The starting design is a nanobody for which modelling finds no reliable placement on its target, a bacterial TIGR00725 family protein.

Target sequence: MIIGVIGNSKCSEDIYNISYIVGKEIALSGNILINGGRSGAMEASAKGAYETGGLVIGILPWDKSEANLYIKIPIVAGFGECRNLTIVKSSDVIIAIGGGFGTLSEIAFALKFNIPIVEIDTWYLKSNSKPYPHIHKTEDPKEAVKLAIKLGKKDKGI

Starting nanobody: EVQLVESGGGLVQPGRSLTLSCAASGFPIEYLAMGWYRQAPGKQRELVAAINVRSINYADSVKGRFTISRDNAKNSIYLQMNSLRPEDTALYYCALGRFRGLLRGAPDVAYWGQGTQVTVSS

Structure prediction before any mutation:
Amino acid sequence: MIIGVIGNSKCSEDIYNISYIVGKEIALSGNILINGGRSGAMEASAKGAYETGGLVIGILPWDKSEANLYIKIPIVAGFGECRNLTIVKSSDVIIAIGGGFGTLSEIAFALKFNIPIVEIDTWYLKSNSKPYPHIHKTEDPKEAVKLAIKLGKKDKGI
Amino acid sequence: EVQLVESGGGLVQPGRSLTLSCAASGFPIEYLAMGWYRQAPGKQRELVAAINVRSINYADSVKGRFTISRDNAKNSIYLQMNSLRPEDTALYYCALGRFRGLLRGAPDVAYWGQGTQVTVSS
């Protein structure tokens, strides 16, 4: 399946390490990673997947030159930050790591289009009722990938 | 794993030519940003020539004398150095960029070679 990994172009060392492990685990499971192709958490997850022999697709906002070294297949959207929607809609499941407003926008798209999402250290979303049922939280990157695979298969199988 | 192996350095007289080679493994280099940097004794490492899929750029000090090229079949880049001068004496490094845009400074480099010495004796 295609697993979207979203995170900020600038990140702490901790978020970098979490993102790297997520990328590694996606590749170990034989799944495809898709992300925004740039720096920070995007570079970290791409590196983890690439070094583990995984396929990494990057959706770049403007130009191929933006792609980090670990992107095997760079695709240029050509419409800037709106490429966040393309990443989300191309994914069978989303793993969101850390947080900036770009990450928040991708979380919102996932909820809008009923794409299952697993969150690590990112935005807490609440309405006037309980948290949204498609948002699952964990602190462990290995657990996050296992859960994402389970959610992605369940959504297709039913 | 990525490895960059330079060769072709040596001692030459002013006005002569050398060709440096850099063989890359671990990544197909066709669509990647690569280049040559050099470091003279007591100086900072500086970009000499950069190449990516679309473009080539040279430092002003070598423009017209040096030519960078890529051979995708051999997964290698080259630096043809003509009309060598004593100030070209340096340790020359092959570099692979973090991103696919043309290399500019050292922070843009993901992997370095070990370097090959070029000495131009006057």

All structures and effects on binding described here come from computation, not experiment. Residues are numbered sequentially along each chain, not by an antibody scheme. Each mutant is made from, and compared with, the best design so far, called the template. Mutations are always in the nanobody.

Is the F99Y mutant a worse binder than the starting template? Yes, it is predicted to bind worse. The mutation adds a hydroxyl to an aromatic ring in CDR3, the third binding loop. Neither design has a dependable pose, so contacts cannot explain the loss.

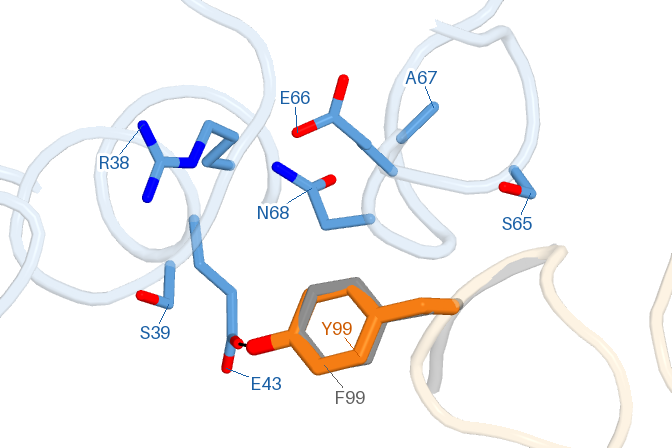
F99Y with target R38, S39, E43 and S65 to N68, showing the old side chain in gray, the new one in orange and target residues in blue. The close-ups each come from a single predicted structure, whose polar contacts are dashed; the description keeps to bonds found in a majority of the models.

Is G101A neutral as far as binding goes? No, it is predicted to be detrimental. Alanine adds a methyl group to CDR3 and restricts its backbone, but with the placement still uncertain, the cause is unknown.

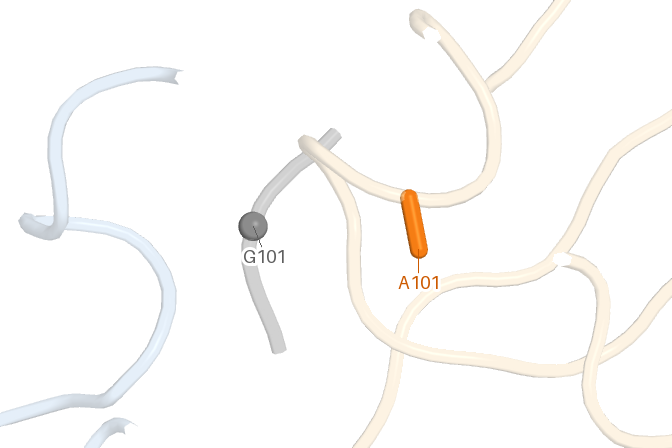
G101A, with the old binder laid onto the new pose and no target residue close enough to draw.

Is binding gained or reduced with R98M? Reduced, by prediction. Methionine keeps a long side chain at this CDR3 position but removes its positive charge. Again there are no trustworthy contacts to compare.

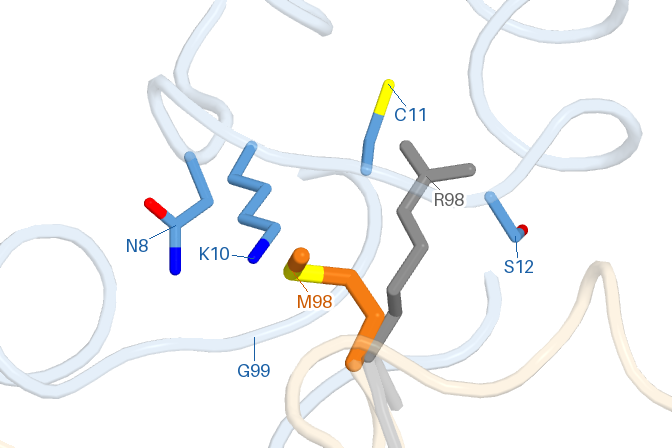
R98M near target N8, K10, C11, S12 and G99, with the old binder laid onto the new pose.

Tighter or looser binding after P28D? Far tighter in the model, and this mutant becomes the template. The nanobody now adopts a defined pose, yet its new CDR1 aspartate makes no lasting contact with the target. The benefit may be indirect, with the removal of a rigid proline letting the loop position its other residues better.

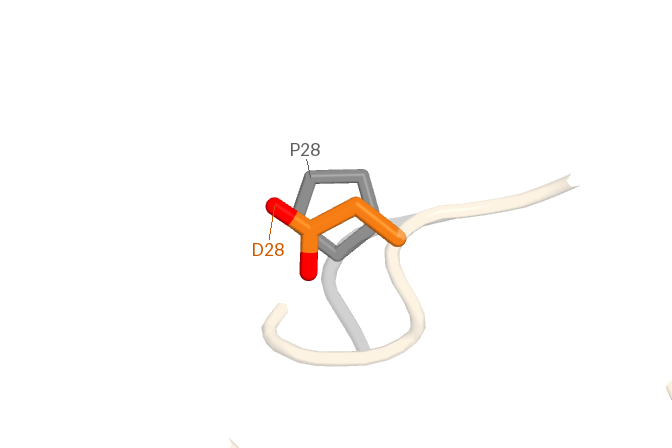
P28D, with no target residue close enough to draw.

Can the R98E mutant out-bind the new template? No, it is predicted to fall far short. In the template, binder R98 forms a salt bridge with E43 on a target helix and a backbone-to-backbone hydrogen bond with target L69. Glutamate would set one negative charge against another, which may explain why the mutant has no clear pose.

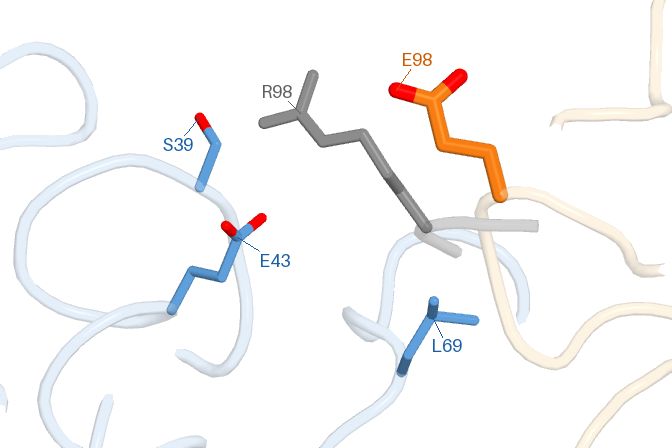
R98E with target S39, E43 and L69.

Does R98V make a worse binder than the template? Yes, a far worse one by prediction, with no settled placement. Short, uncharged valine cannot replace the salt bridge to target E43. Merely avoiding repulsion therefore seems insufficient here.

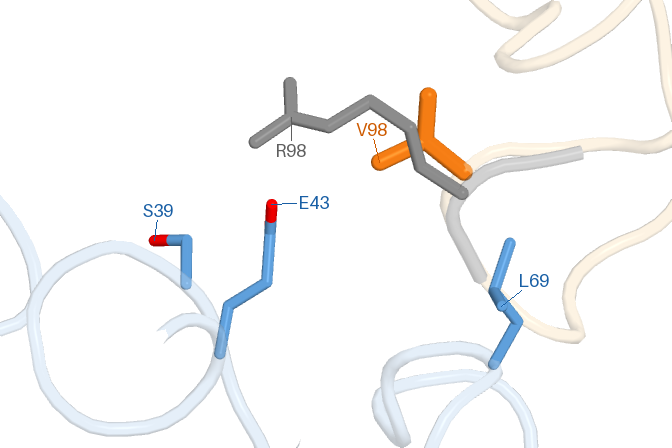
R98V with target S39, E43 and L69.

Is F27L a neutral change for binding? No, it is computed to be highly detrimental. Binder F27, in CDR1, rests against target Y50, L69 and Y70, and with leucine the pose becomes uncertain. Leucine is also hydrophobic, but this tyrosine-rich patch probably suits a broad, flat ring better.

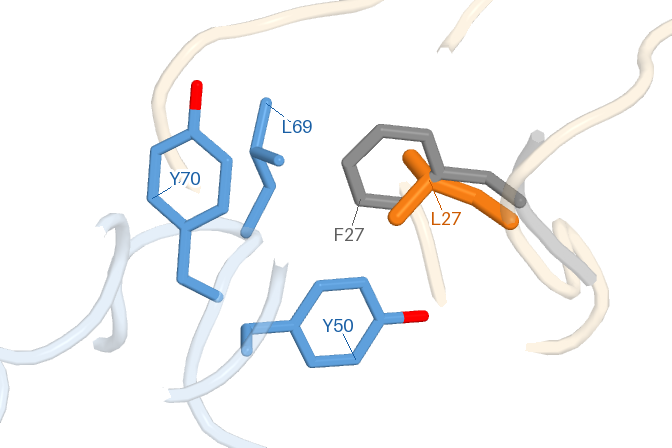
F27L with target Y50, L69 and Y70.

Is binding gained or reduced with F99Y, now that the template carries P28D? Greatly reduced, the model predicts. Binder F99 nestles against target loop residues S39, A67 and N68. Tyrosine keeps those contacts and adds a hydrogen bond to target E43, so the contacts alone do not explain the loss. One possibility is that taking the hydroxyl out of water costs more than the new bond repays.

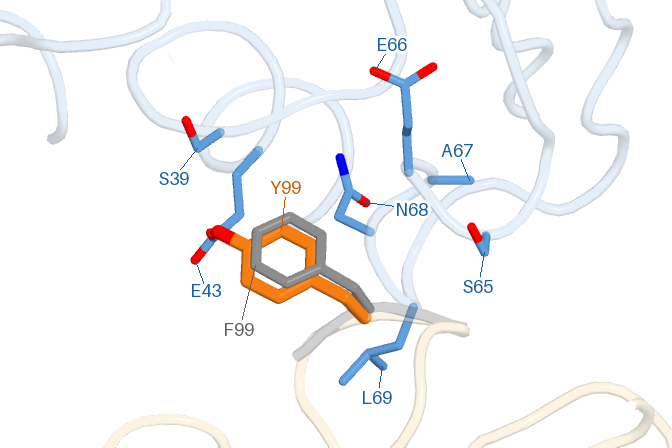
F99Y with target S39, E43 and S65 to L69.

Tighter or looser binding after F99L? Far looser, by prediction. Where phenylalanine lay against target S39, A67 and N68, the leucine mutant has no dependable fit. A smaller, branched side chain may be unable to cover the same surface.

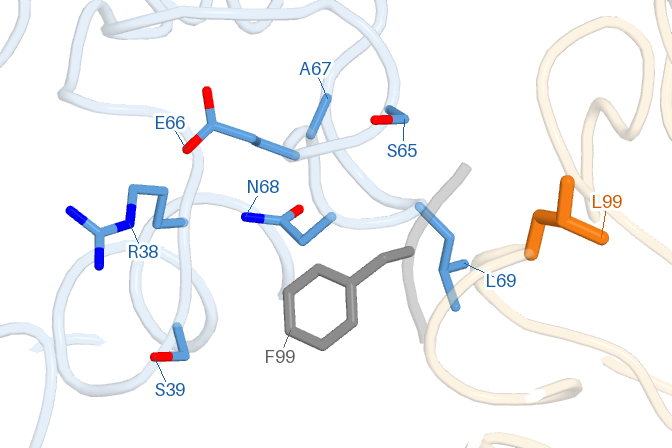
F99L laid onto the earlier design's pose, with target R38, S39 and S65 to L69.

Can the L32Y mutant out-bind the template? No, its computed binding falls far short. Binder L32, in CDR1, makes a hydrophobic contact with target L69, and the tyrosine mutant cannot be placed with confidence. The larger, more polar side chain may not fit where the two leucines meet.

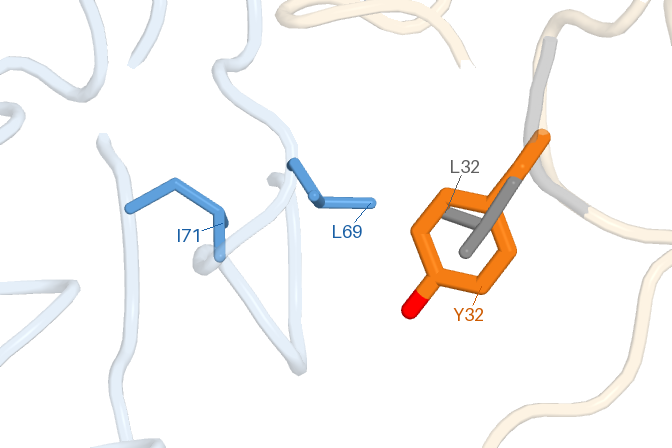
L32Y with target L69 and I71.

Is the nanobody a worse binder after F99D? Yes, it is expected to bind far worse, and its pose is unresolved. Aspartate removes the ring that touched target S39, A67 and N68. It would also bring negative charge near target E43, though losing the ring could be reason enough.

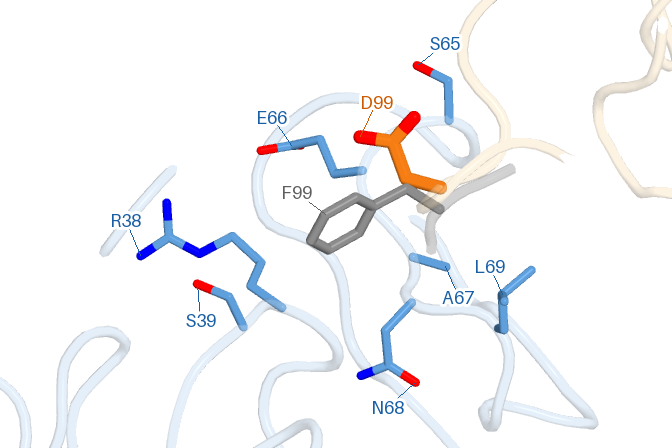
F99D with target R38, S39 and S65 to L69.

Is F99S neutral for binding? No, it is predicted to be very harmful, again leaving no reliable pose. Serine is small and uncharged, so this result, alongside leucine and aspartate, points to lost ring packing as the shared problem.

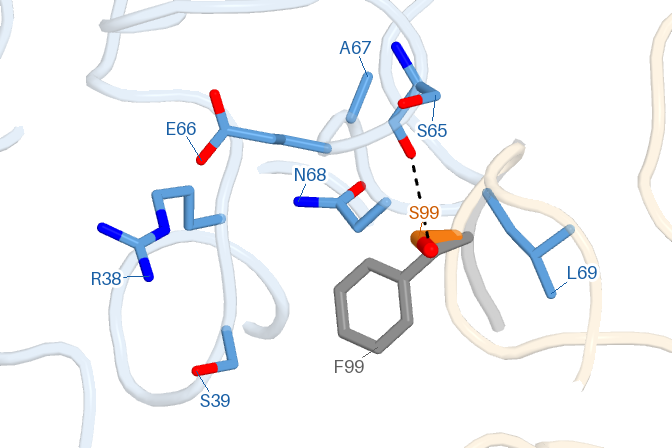
F99S with target R38, S39 and S65 to L69.

Is binding gained or reduced with G101R? Gained, in the prediction, and G101R joins P28D in the template. The binder's glycine formed a backbone-to-backbone hydrogen bond with target S65. Arginine keeps that bond and also packs against S65. Its long side chain may supply contact that alanine could not, although alanine was tried on a different template.

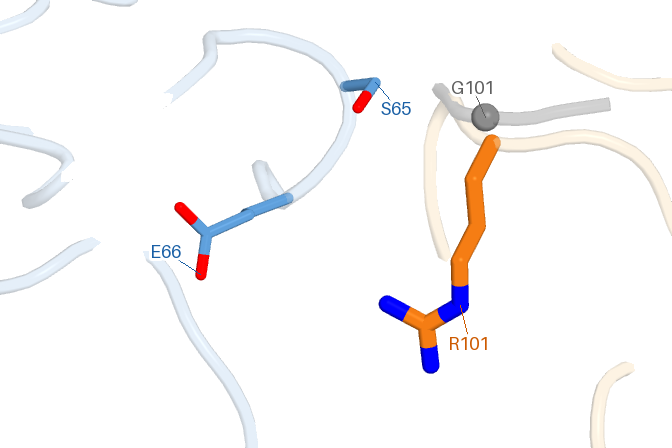
G101R with target S65 and E66.

Tighter or looser binding after P107D? Neither, really: predicted binding is about the same, and the template keeps its proline. Neither residue at this CDR3 position touches the target consistently. Elsewhere, binder L96 gains a contact with target L69, without a clear benefit.

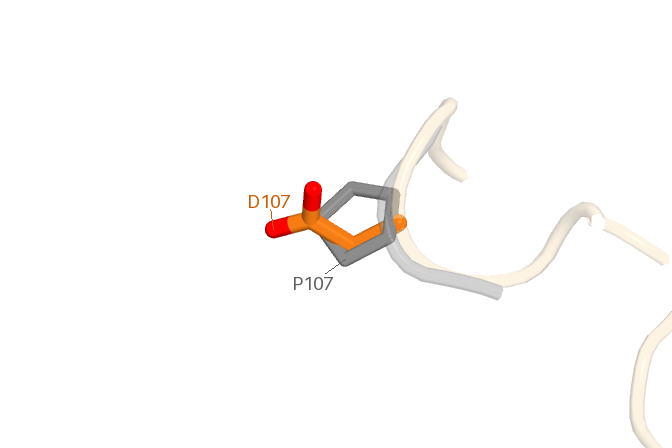
P107D, with no target residue close enough to draw.

Can the L103I mutant out-bind the template? Yes, it is predicted to, and L103I is carried forward. Neither leucine nor isoleucine at this CDR3 position holds a contact with the target, but binder L96 now rests against target L69. Isoleucine branches closer to the backbone and may adjust the loop's shape. Since the same L96 contact appeared with P107D and brought no gain, it cannot be assumed to explain this one.

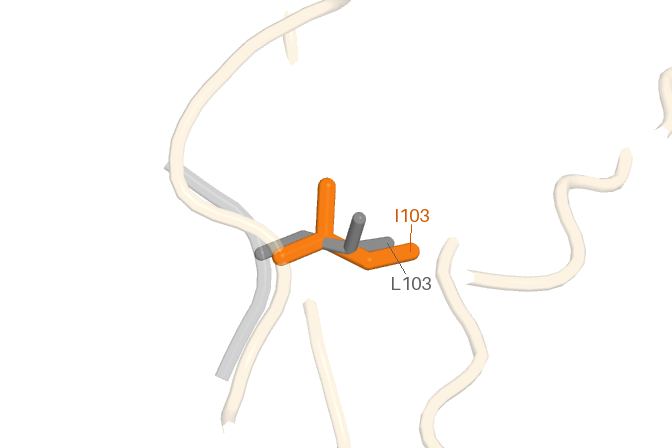
L103I, with no target residue close enough to draw.

Does F99L make a worse binder than this updated template? Yes, far worse by prediction. The ring's packing against target S39, A67 and N68 again gives way to an uncertain pose. G101R and L103I evidently do not compensate for its removal.

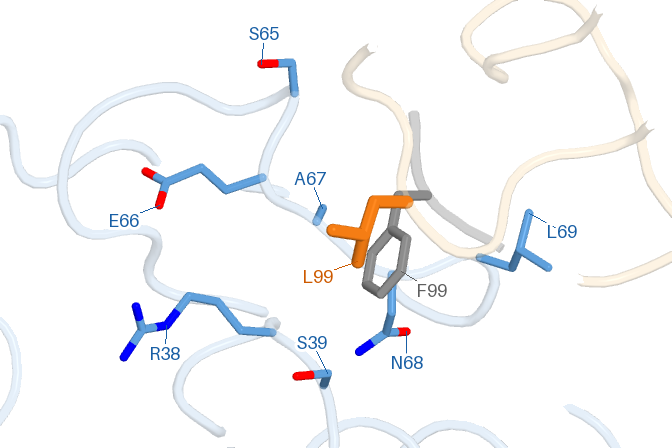
F99L with target R38, S39 and S65 to L69.

Is R98Q neutral as far as binding goes? No, it is modelled as strongly detrimental, with no stable placement found. Glutamine can form hydrogen bonds, but not the salt bridge that arginine makes with target E43. Methionine, glutamate, valine and glutamine all lack positive charge and all lose ground, which suggests that the charge matters.

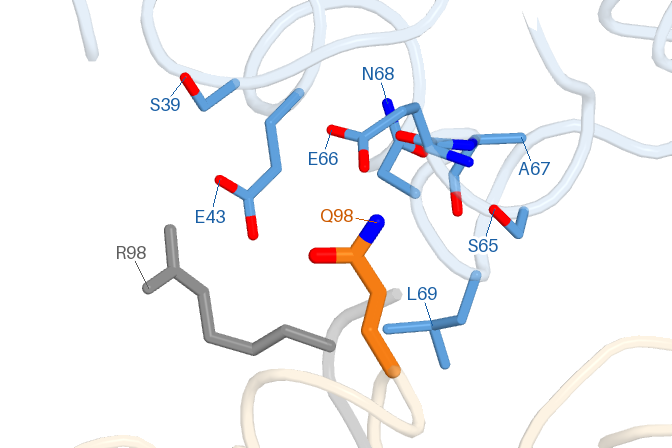
R98Q laid onto the earlier design's pose, with target S39, E43 and S65 to L69.

Is binding gained or reduced with F99Y on the current template? Reduced, the model predicts, though less severely than on the template with P28D alone. Tyrosine retains the contacts with target S39, A67 and N68, this time without a hydrogen bond to target E43. The contacts offer no explanation, but the added hydroxyl is disfavored on every template tried.

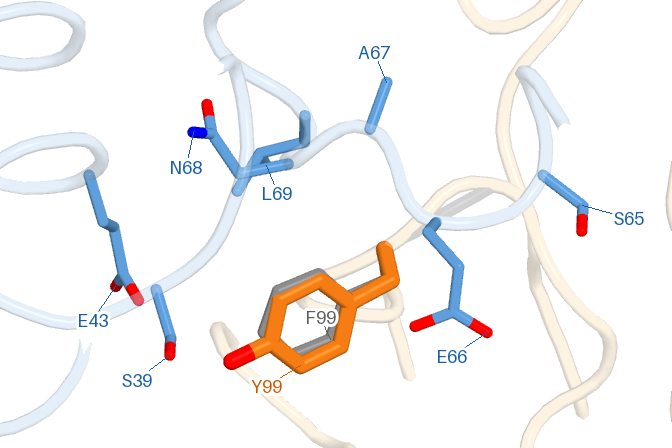
F99Y with target S39, E43 and S65 to L69.

The best design overall is P28D+G101R+L103I. It is predicted to bind far better than the starting nanobody, and its modelled interface carries moderate confidence.

Final sequence: EVQLVESGGGLVQPGRSLTLSCAASGFDIEYLAMGWYRQAPGKQRELVAAINVRSINYADSVKGRFTISRDNAKNSIYLQMNSLRPEDTALYYCALGRFRRLIRGAPDVAYWGQGTQVTVSS

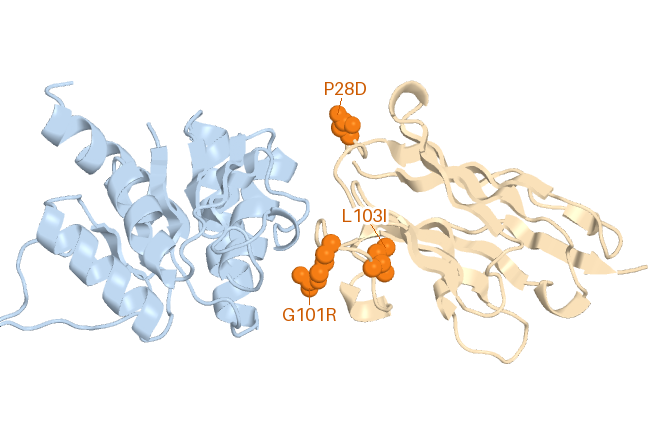
The whole final complex, with the target in pale blue, the binder in pale orange and the side chains of P28D+G101R+L103I as orange spheres.

For this target, the predictions favor a binder that surrounds target L69 with hydrophobic side chains, here F27, L32, L96 and Y111. Binder F27 also reaches target Y50 and Y70, which form hydrogen bonds with the binder's G26 backbone and Y111, respectively. Alongside this patch, CDR3 pairs its backbone with the target's: binder R98 with target L69, binder R100 with target S65 and A67, and binder R101 with target S65. Binder R100 also lies against target P74 and bonds to the backbone of target I71, although, like binder G26, L96 and Y111, it was never varied.

The clearest predicted preferences in the binder are arginine at 98 to pair with target E43, phenylalanine at 27 and 99, and leucine at 32. Arginine is favored at 101, while aspartate at 28 and isoleucine at 103 appear to help indirectly. The predictions argue against proline at 28, losing the positive charge at 98, trading the ring at 27 for leucine, enlarging 32 to tyrosine, and replacing F99, even with a residue as similar as tyrosine.